# Redesigning a nanobody against a flavin reductase domain protein

The target was a flavin reductase domain FMN-binding protein from Gammaproteobacteria: MFTNGVSVIITGTNDDYKAMSIAWVSQVEKRHLIVSAPKGAIATNLLLKHQLFSVNELGLGQEGIAKQFGGKDCIKNPITSPAKIKLTEHNVPIIVNCCSSTICKVINVVEINEQVLITAGIIDTIDGLQMSPLIFNKAAYFK

The starting nanobody, numbered sequentially along its chain: EVQLVESGGGLVQAGGSLRLSCVASGINLKDKIMAWYRQPPGNERDWVATIGINVGFYADSVKGRFTVSRDNAKNTLYLQMNSLEPEDTATYYCWDNLREIWGQGTLVTVSS

Folding the sequences together gives this model.
């Protein structure tokens, strides 16, 4: 229905993180964003445990990373990955060389059917590479 | 100024129930994400549950036995603990992530 970018949400710690690709992310003012995430997903549960996560905006050409962390259950820690993961000073992993990474702290969560709407505060933004954003395409994403 | 005070802990037999309370002062708990953690003797603090506006999330070890809730009129967060096991023995804390504030804790001891 609406045009969205593609981001990867990462939560957890250095060697024990979970990540998932998501399109329903929006900045709602300078210091806040919202995420709609599947209720019951392993990454969603871990995110709500830690209440701290990153949003990693992907660029054109990073479709492999989007697919790596897409799907129903989201891929945990793959042994080989096109994404390079780095731990930040906030103890939140990010994807190196995406468009940007935003470190977020959960403010609120509301259940809406099979989704949870997460409102988060932005505590840091880490610039990535200058690239065109990857646009969500449901047919290409969920073949 | 801002305080979280837990109460309701005590000694209980395995299979029993307890309800813990966390009373906040200096802040309003209405519609804030809050959490319960516990620290077993000699161990690190473990996450127990998170409460959002209309939903709770639970550690696997307590799912189906524990329920988190709040009473906005009393500015109080609750943890209802049923079917208690000796492994639930711990000091229980409420946690405000946004202000990074812990309560002082309440001890729960579950005997066999």
């Amino acid at each position: 229905m609406f045009t969205n970018g593609v981001s990867v949400i990462i939560t957890g710690t250095n060697d024990d993180y979970k990540a998932m690709s998501i399109a329903w992310v929006s900045q709602v003012e300078k210091r806040h964003l919202i995420v709609s995430a599947p209720k019951g997903a392993i990454a969603t549960n871990l995110l709500l445990k830690h209440q701290l996560f990153s949003v990693n905006e992907l660029g054109l050409g990073q479709e492999g990373i989007a697919k790596q962390f897409g799907g129903k259950d989201c891929i945990k820690n793959p042994i080989t990955s096109p994404a390079k993961i780095k731990l930040t000073e906030h103890n939140v992993p990010i994807i190196v060389n995406c468009c940007s990474s935003t470190i977020c702290k959960v403010i609120n969560v509301v259940e809406i059917n099979e989704q949870v709407l997460i409102t988060a505060g932005i505590i840091d933004t880490i610039d990535g590479l200058q690239m065109s954003p990857l646009i969500f395409n449901k047919a290409a994403y969920f073949k | 100024e801002v305080q979280l005070v837990e109460s309701g802990g005590g000694l209980v037999q395995a299979g029993g129930s307890l309800r813990l309370s966390c009373v906040a002062s200096g802040i309003n708990l209405k519609d804030k994400i809050m959490a319960w953690y516990r620290q077993p003797p000699g161990n690190e603090r473990d996450w127990v549950a998170t409460i959002g506006i209309n939903v709770g999330f639970y550690a696997d070890s307590v799912k189906g036995r524990f329920t988190v809730s709040r009473d906005n009129a009393k500015n109080t967060l609750y943890l209802q603990m049923n079917s208690l096991e000796p492994e639930d023995t711990a000091t229980y804390y409420c946690w405000d992530n946004l202000r990074e504030i812990w309560g002082q804790g309440t001890l729960v001891t579950v005997s066999s």

All structures and binding outcomes here came from computation, and none was measured.

1. The first candidate carried I33L, I53V and N97F. In the binder, CDR1's I33 had packed against target Q51, V106 and I107, CDR2's I53 against N108 and V110, and CDR3's N97 had hydrogen-bonded to Q51 and K105. Predicted affinity was essentially unchanged, so the starting design remained the template. L33 shifted to I107 and N108, and V53 kept a backbone bond to target V109. F97 touched only Q51, and binder T50 lost its bond to target L48. Gains and losses may have cancelled.

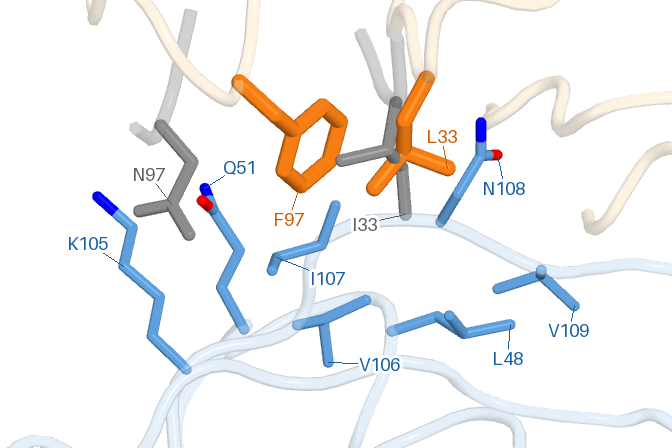
I33L and N97F near target Q51 and K105–V109, with old side chains gray, new ones orange and target residues blue. In every panel, a dashed line is a polar contact in that particular model; the text goes by what most predictions agree on, which may be fewer bonds.

2. Next came V55I, F57L and N97S. Binder V55 had rested on target V109 and E111, F57 on L48, V109 and V116, and N97 on Q51 and K105. The combination was computed to be strongly unfavorable, with no reliable docked structure. Leucine may have covered the hydrophobic patch less fully than phenylalanine.

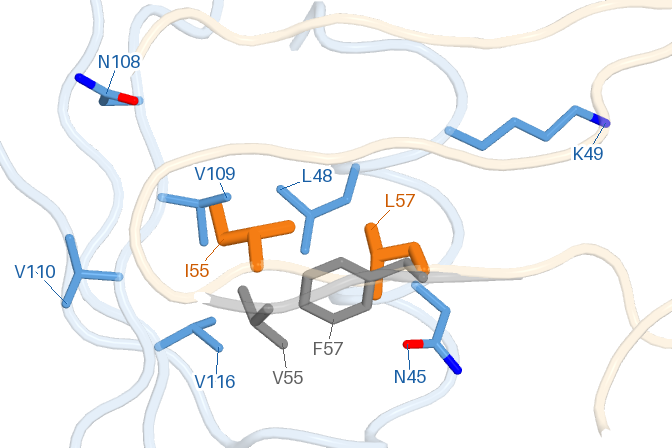
F57L and V55I overlaid on the template's pose, near target L48, V109 and V116.

3. D31Y, K32V and I53Q changed both CDR1 and CDR2. D31's backbone had bonded to target N108, K32 had grazed that residue, and I53 had lain against N108 and V110. Predicted affinity fell sharply, and the binding position became uncertain. Polar glutamine was plausibly a poor partner for target V110, although either CDR1 substitution could have contributed.

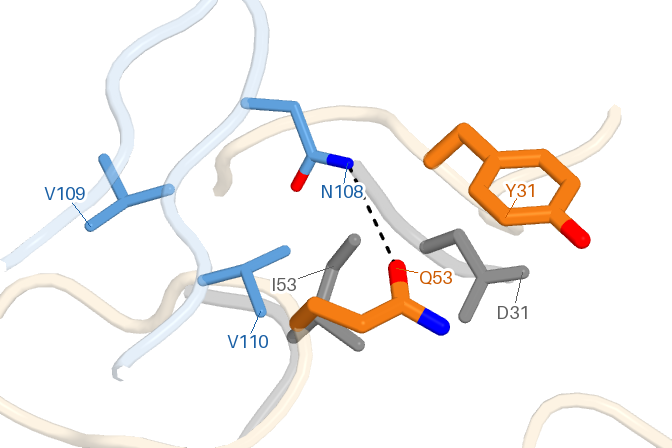
I53Q and D31Y beside target N108, V109 and V110.

4. This candidate combined K32R, I33T, I53Q and L98F. K32 had been peripheral, whereas I33, I53 and CDR3's L98 had all packed along the target strand between K105 and V110. It was expected to be a weaker binder, and its pose was unreliable. Trading two isoleucines for polar residues probably weakened hydrophobic contact with the strand.

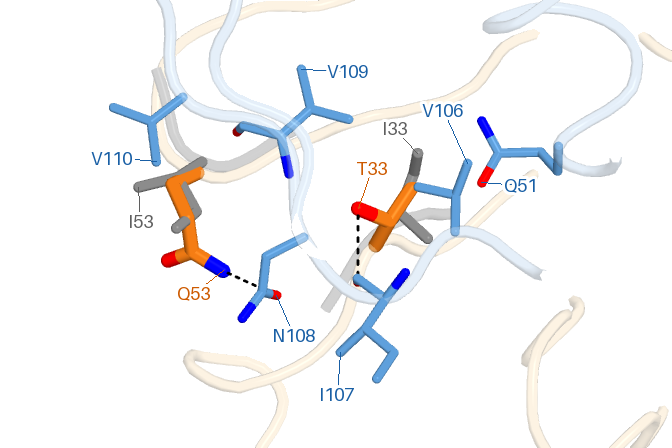
I33T and I53Q along target Q51 and V106–V110.

5. D31E accompanied three CDR2 substitutions, G52S, N54G and V55T. D31 had bonded to target N108, G52 had brushed V109, N54 had bonded to E111's backbone, and V55 had packed on V109 and E111. Predicted affinity dropped steeply, leaving no trustworthy complex. Losing the asparagine side chain and putting a hydroxyl near target V109 may both have loosened the loop.

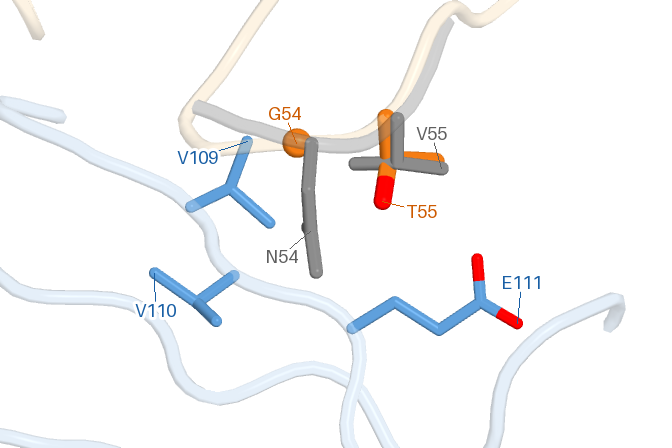
V55T and N54G placed on the template's pose, beside target V109–E111.

6. A35D, I53Q, F57L and L98N were tried together. Binder A35 had only skimmed target Q51, while I53 had packed against V110, F57 against L48 and V109, and L98 against K105 and I107. The model predicted a much weaker binder and could not place it dependably. Shrinking or polarizing several hydrophobic contacts at once was a likely cause.

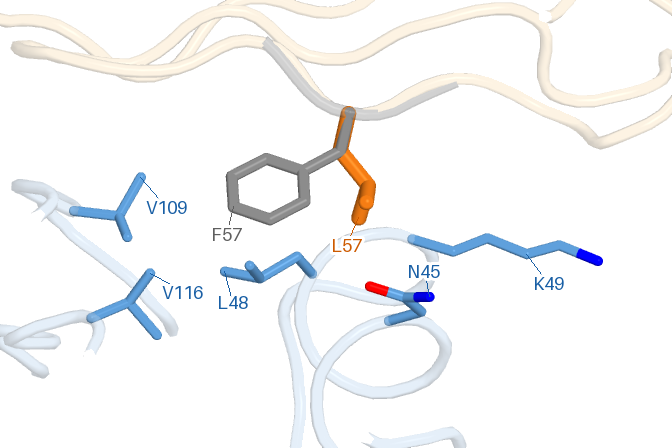
F57L superimposed on the template's pose, near target L48, V109 and V116.

7. The substitutions here were I33E, T50V, I53P and N97D. I33 had contacted target V106 and I107, CDR2's T50 had bonded to L48's backbone, I53 had paired with V109 backbone to backbone, and N97 had bonded to Q51 and K105. The set was computed to be highly unfavorable, and no clear pose emerged. Valine lacks threonine's hydroxyl and proline lacks a backbone NH, so hydrogen bonds may have been lost. Glutamate also put charge near a hydrophobic surface.

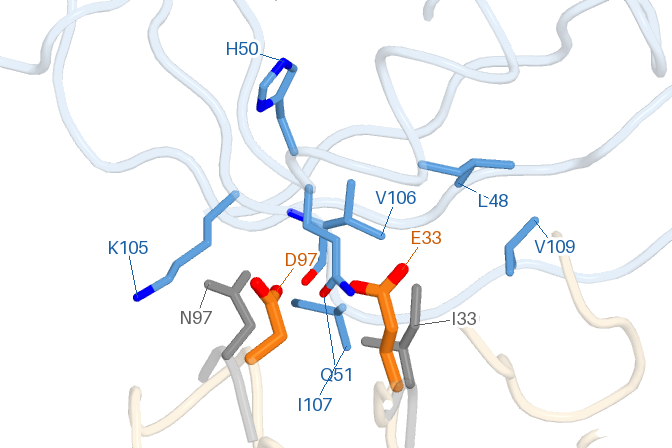
I33E and N97D on the template's pose, near target Q51 and K105–I107.

8. Another candidate carried I33N, T50L, N54Y and N97L. I33 had packed on target V106 and I107, while T50, N54 and N97 had hydrogen-bonded to L48, E111 and Q51, respectively. Predicted affinity fell a long way, with the docking unresolved. The chemistry was perhaps inverted, with a polar group facing hydrophobic residues and bulkier side chains replacing small hydrogen-bonding ones.

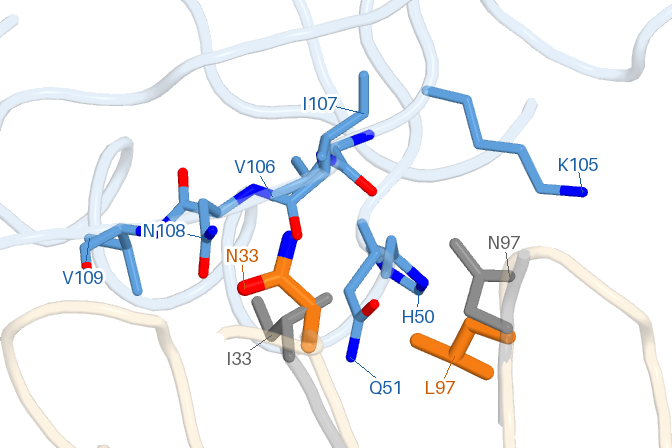
I33N and N97L modelled onto the template's pose, beside target Q51 and K105–V109.

9. D31N, I33L and N97G followed. D31's backbone had bonded to target N108, I33 had packed on Q51, V106 and I107, and N97 had engaged Q51 and K105. This candidate was expected to be a much stronger binder and became the template. N31 and G97 kept their backbone bonds, and L33 added N108 to isoleucine's contacts. Binder V55 also reached target V110, and Y58's backbone bonded to target N45. Glycine gave up the contact with Q51 but may have let the loops settle closer. I33L had brought no net gain in candidate 1, which suggested a role for its new companions without isolating either.

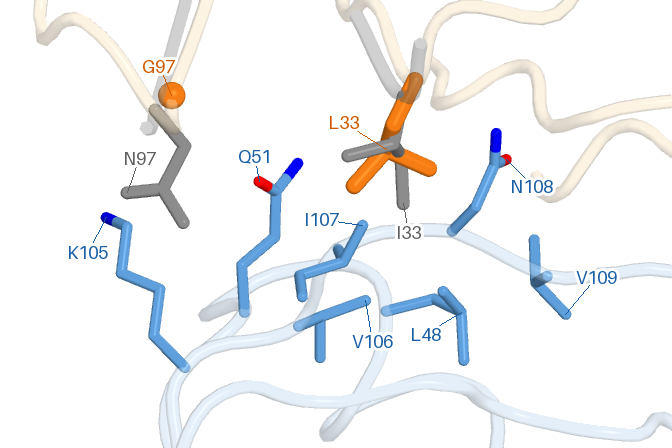
I33L and N97G near target Q51 and K105–V109.

10. G52S, N54T and L98Y were made on the new template. G52 had lightly touched target N108 and V109, N54 had bonded to and packed on E111, and L98 had rested on K105 and I107. The changes were computed to be very unfavorable, yielding no credible pose. Serine or tyrosine may have crowded the strand, and threonine may have been too short to replace asparagine's bond.

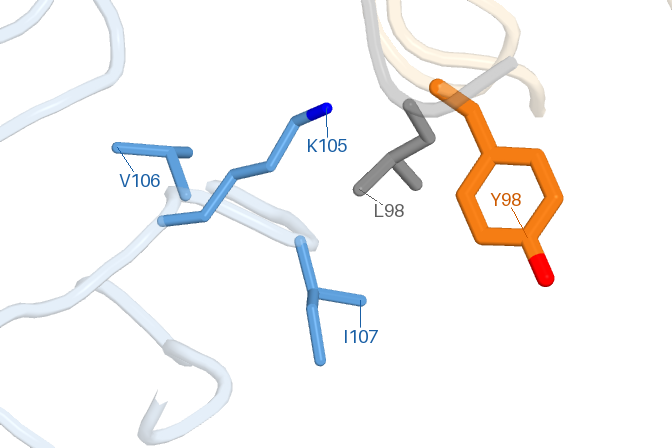
L98Y beside target K105, V106 and I107.

11. This round introduced N28T, L33P and G97R. CDR1's N28 had made no consistent target contact, L33 had packed on target Q51 and V106–N108, and G97's backbone had bonded to K105. Predicted affinity plunged, and the complex was poorly defined. Proline probably sacrificed leucine's packing, while arginine brought positive charge near target K105.

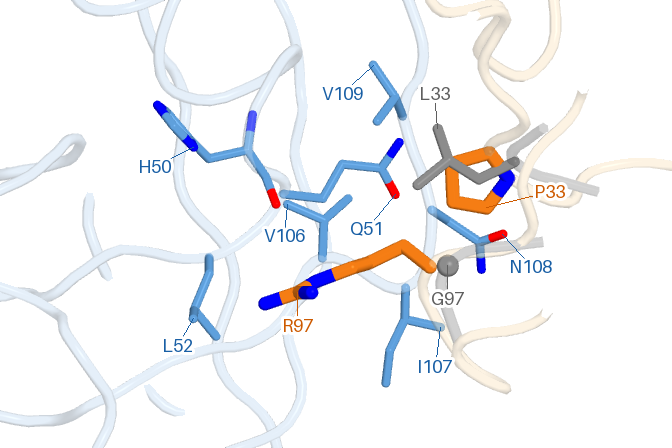
L33P and G97R near target Q51 and V106–V109.

12. N28T appeared again, with I53V, G56A and Y58F in CDR2. N28 and G56 had lacked steady target contacts, I53 had packed on target N108 and V110, and Y58's backbone had bonded to N45. Predicted affinity rose, and this candidate became the template. V53 retained the V109 backbone bond and V110 packing, T28 and A56 had no regular partners, and F58 merely grazed N45. Binder V55 lost target V110, and F57 lost V116. These contacts did not explain the gain.

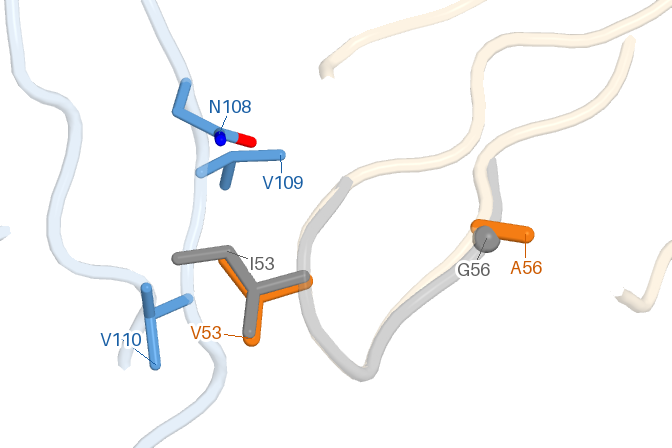
I53V and G56A beside target N108, V109 and V110.

13. N31G, V55L, F57Y and W95L came next. N31 had bonded to target N108, V55 had packed on K39, V109 and E111, and F57 on T44, N45, L48 and V109. CDR3's W95 had skimmed Q51. A far weaker binder was expected, with no dependable placement. The longer leucine or tyrosine's hydroxyl may have fitted poorly between the target's helix and strand.

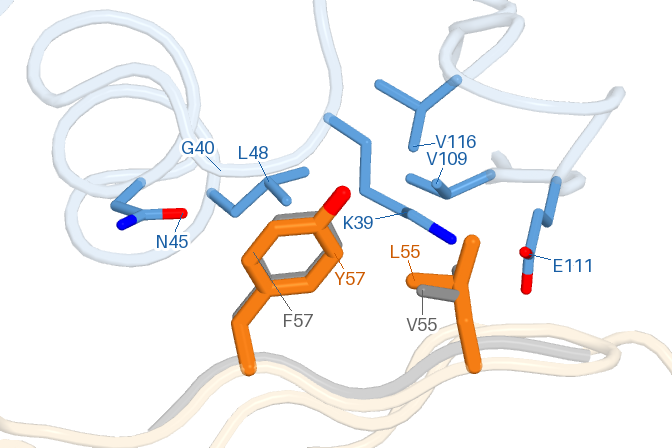
F57Y and V55L near target K39, N45, L48, V109 and E111.

14. This candidate held L33I, F58V, G97D and L98I. L33 and L98 had both packed against target I107, F58 had brushed N45, and G97's backbone had bonded to K105. Predicted affinity declined sharply, and the pose was uncertain. Isoleucine at 33 had docked well in the starting design, so the other substitutions seemed likelier causes. Aspartate at 97 evidently offered no rescue, despite the nearby target lysine.

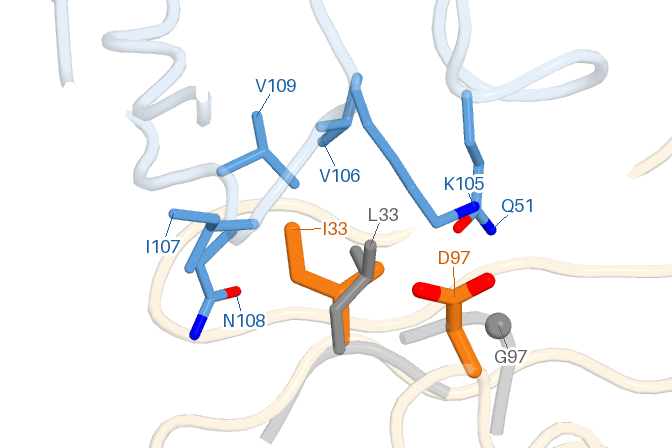
L33I and G97D overlaid on the template's pose, along target Q51 and K105–V109.

15. N31L, K32Y and G52H all lay near target N108. N31's backbone had bonded to it, while K32 and G52 had touched it only lightly. The trio was computed to be markedly unfavorable, without a convincing complex. Histidine may have needed room that glycine's position could not offer.

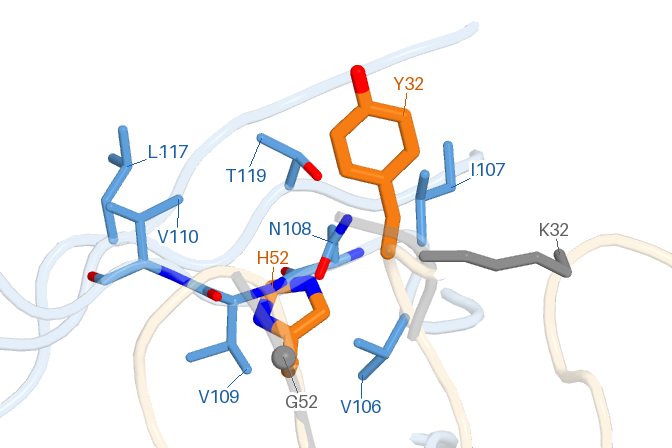
G52H and K32Y placed on the template's pose, near target V106–V110.

16. G52A, F57V and F58D all altered CDR2. G52 had grazed target N108 and V109, F57 had packed on T44, N45, L48 and V109, and F58 had brushed N45. The candidate was expected to bind much more weakly and found no reliable pose. Valine probably left much of the phenyl ring's space empty, and even alanine may have crowded position 52.

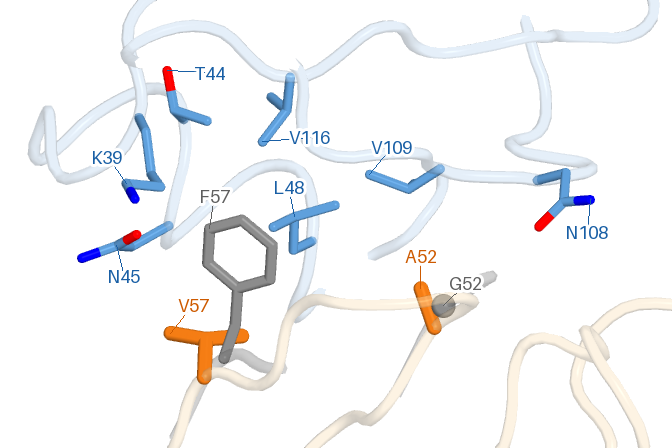
F57V and G52A near target T44, N45, L48, N108 and V109.

Candidate 12 was the best design overall, carrying N28T, D31N, I33L, I53V, G56A, Y58F and N97G. Its interface was modelled with confidence, and its predicted affinity was far above that of the start.

Its sequence was: EVQLVESGGGLVQAGGSLRLSCVASGITLKNKLMAWYRQPPGNERDWVATIGVNVAFFADSVKGRFTVSRDNAKNTLYLQMNSLEPEDTATYYCWDGLREIWGQGTLVTVSS

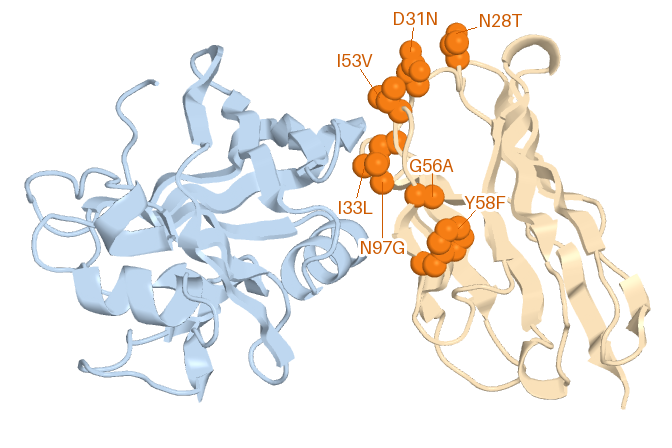
The whole final complex, with the target pale blue, the binder pale orange and side chains that differ from the start as orange spheres.

The predictions favored a binder that followed the target's K105–E111 strand with backbone hydrogen bonds, made by binder N31 to N108, V53 to V109 and G97 to K105. Aliphatic side chains suited this strand: leucine or isoleucine at 33, valine or isoleucine at 53, valine at 55 and leucine at 98. Binder F57 bridged the strand and the helix around target L48, while framework W47 packed on target K49. Small polar side chains, T50 and N54, bonded to the backbones of target L48 and E111.

The predictions also favored keeping glycine at 52, and glycine at 97 belonged to the largest gain. They argued against polar residues or proline at 33 and 53, charge at 97, and replacing T50, N54, V55, F57 or L98. Because every candidate combined several substitutions, these preferences remained inferences about individual positions.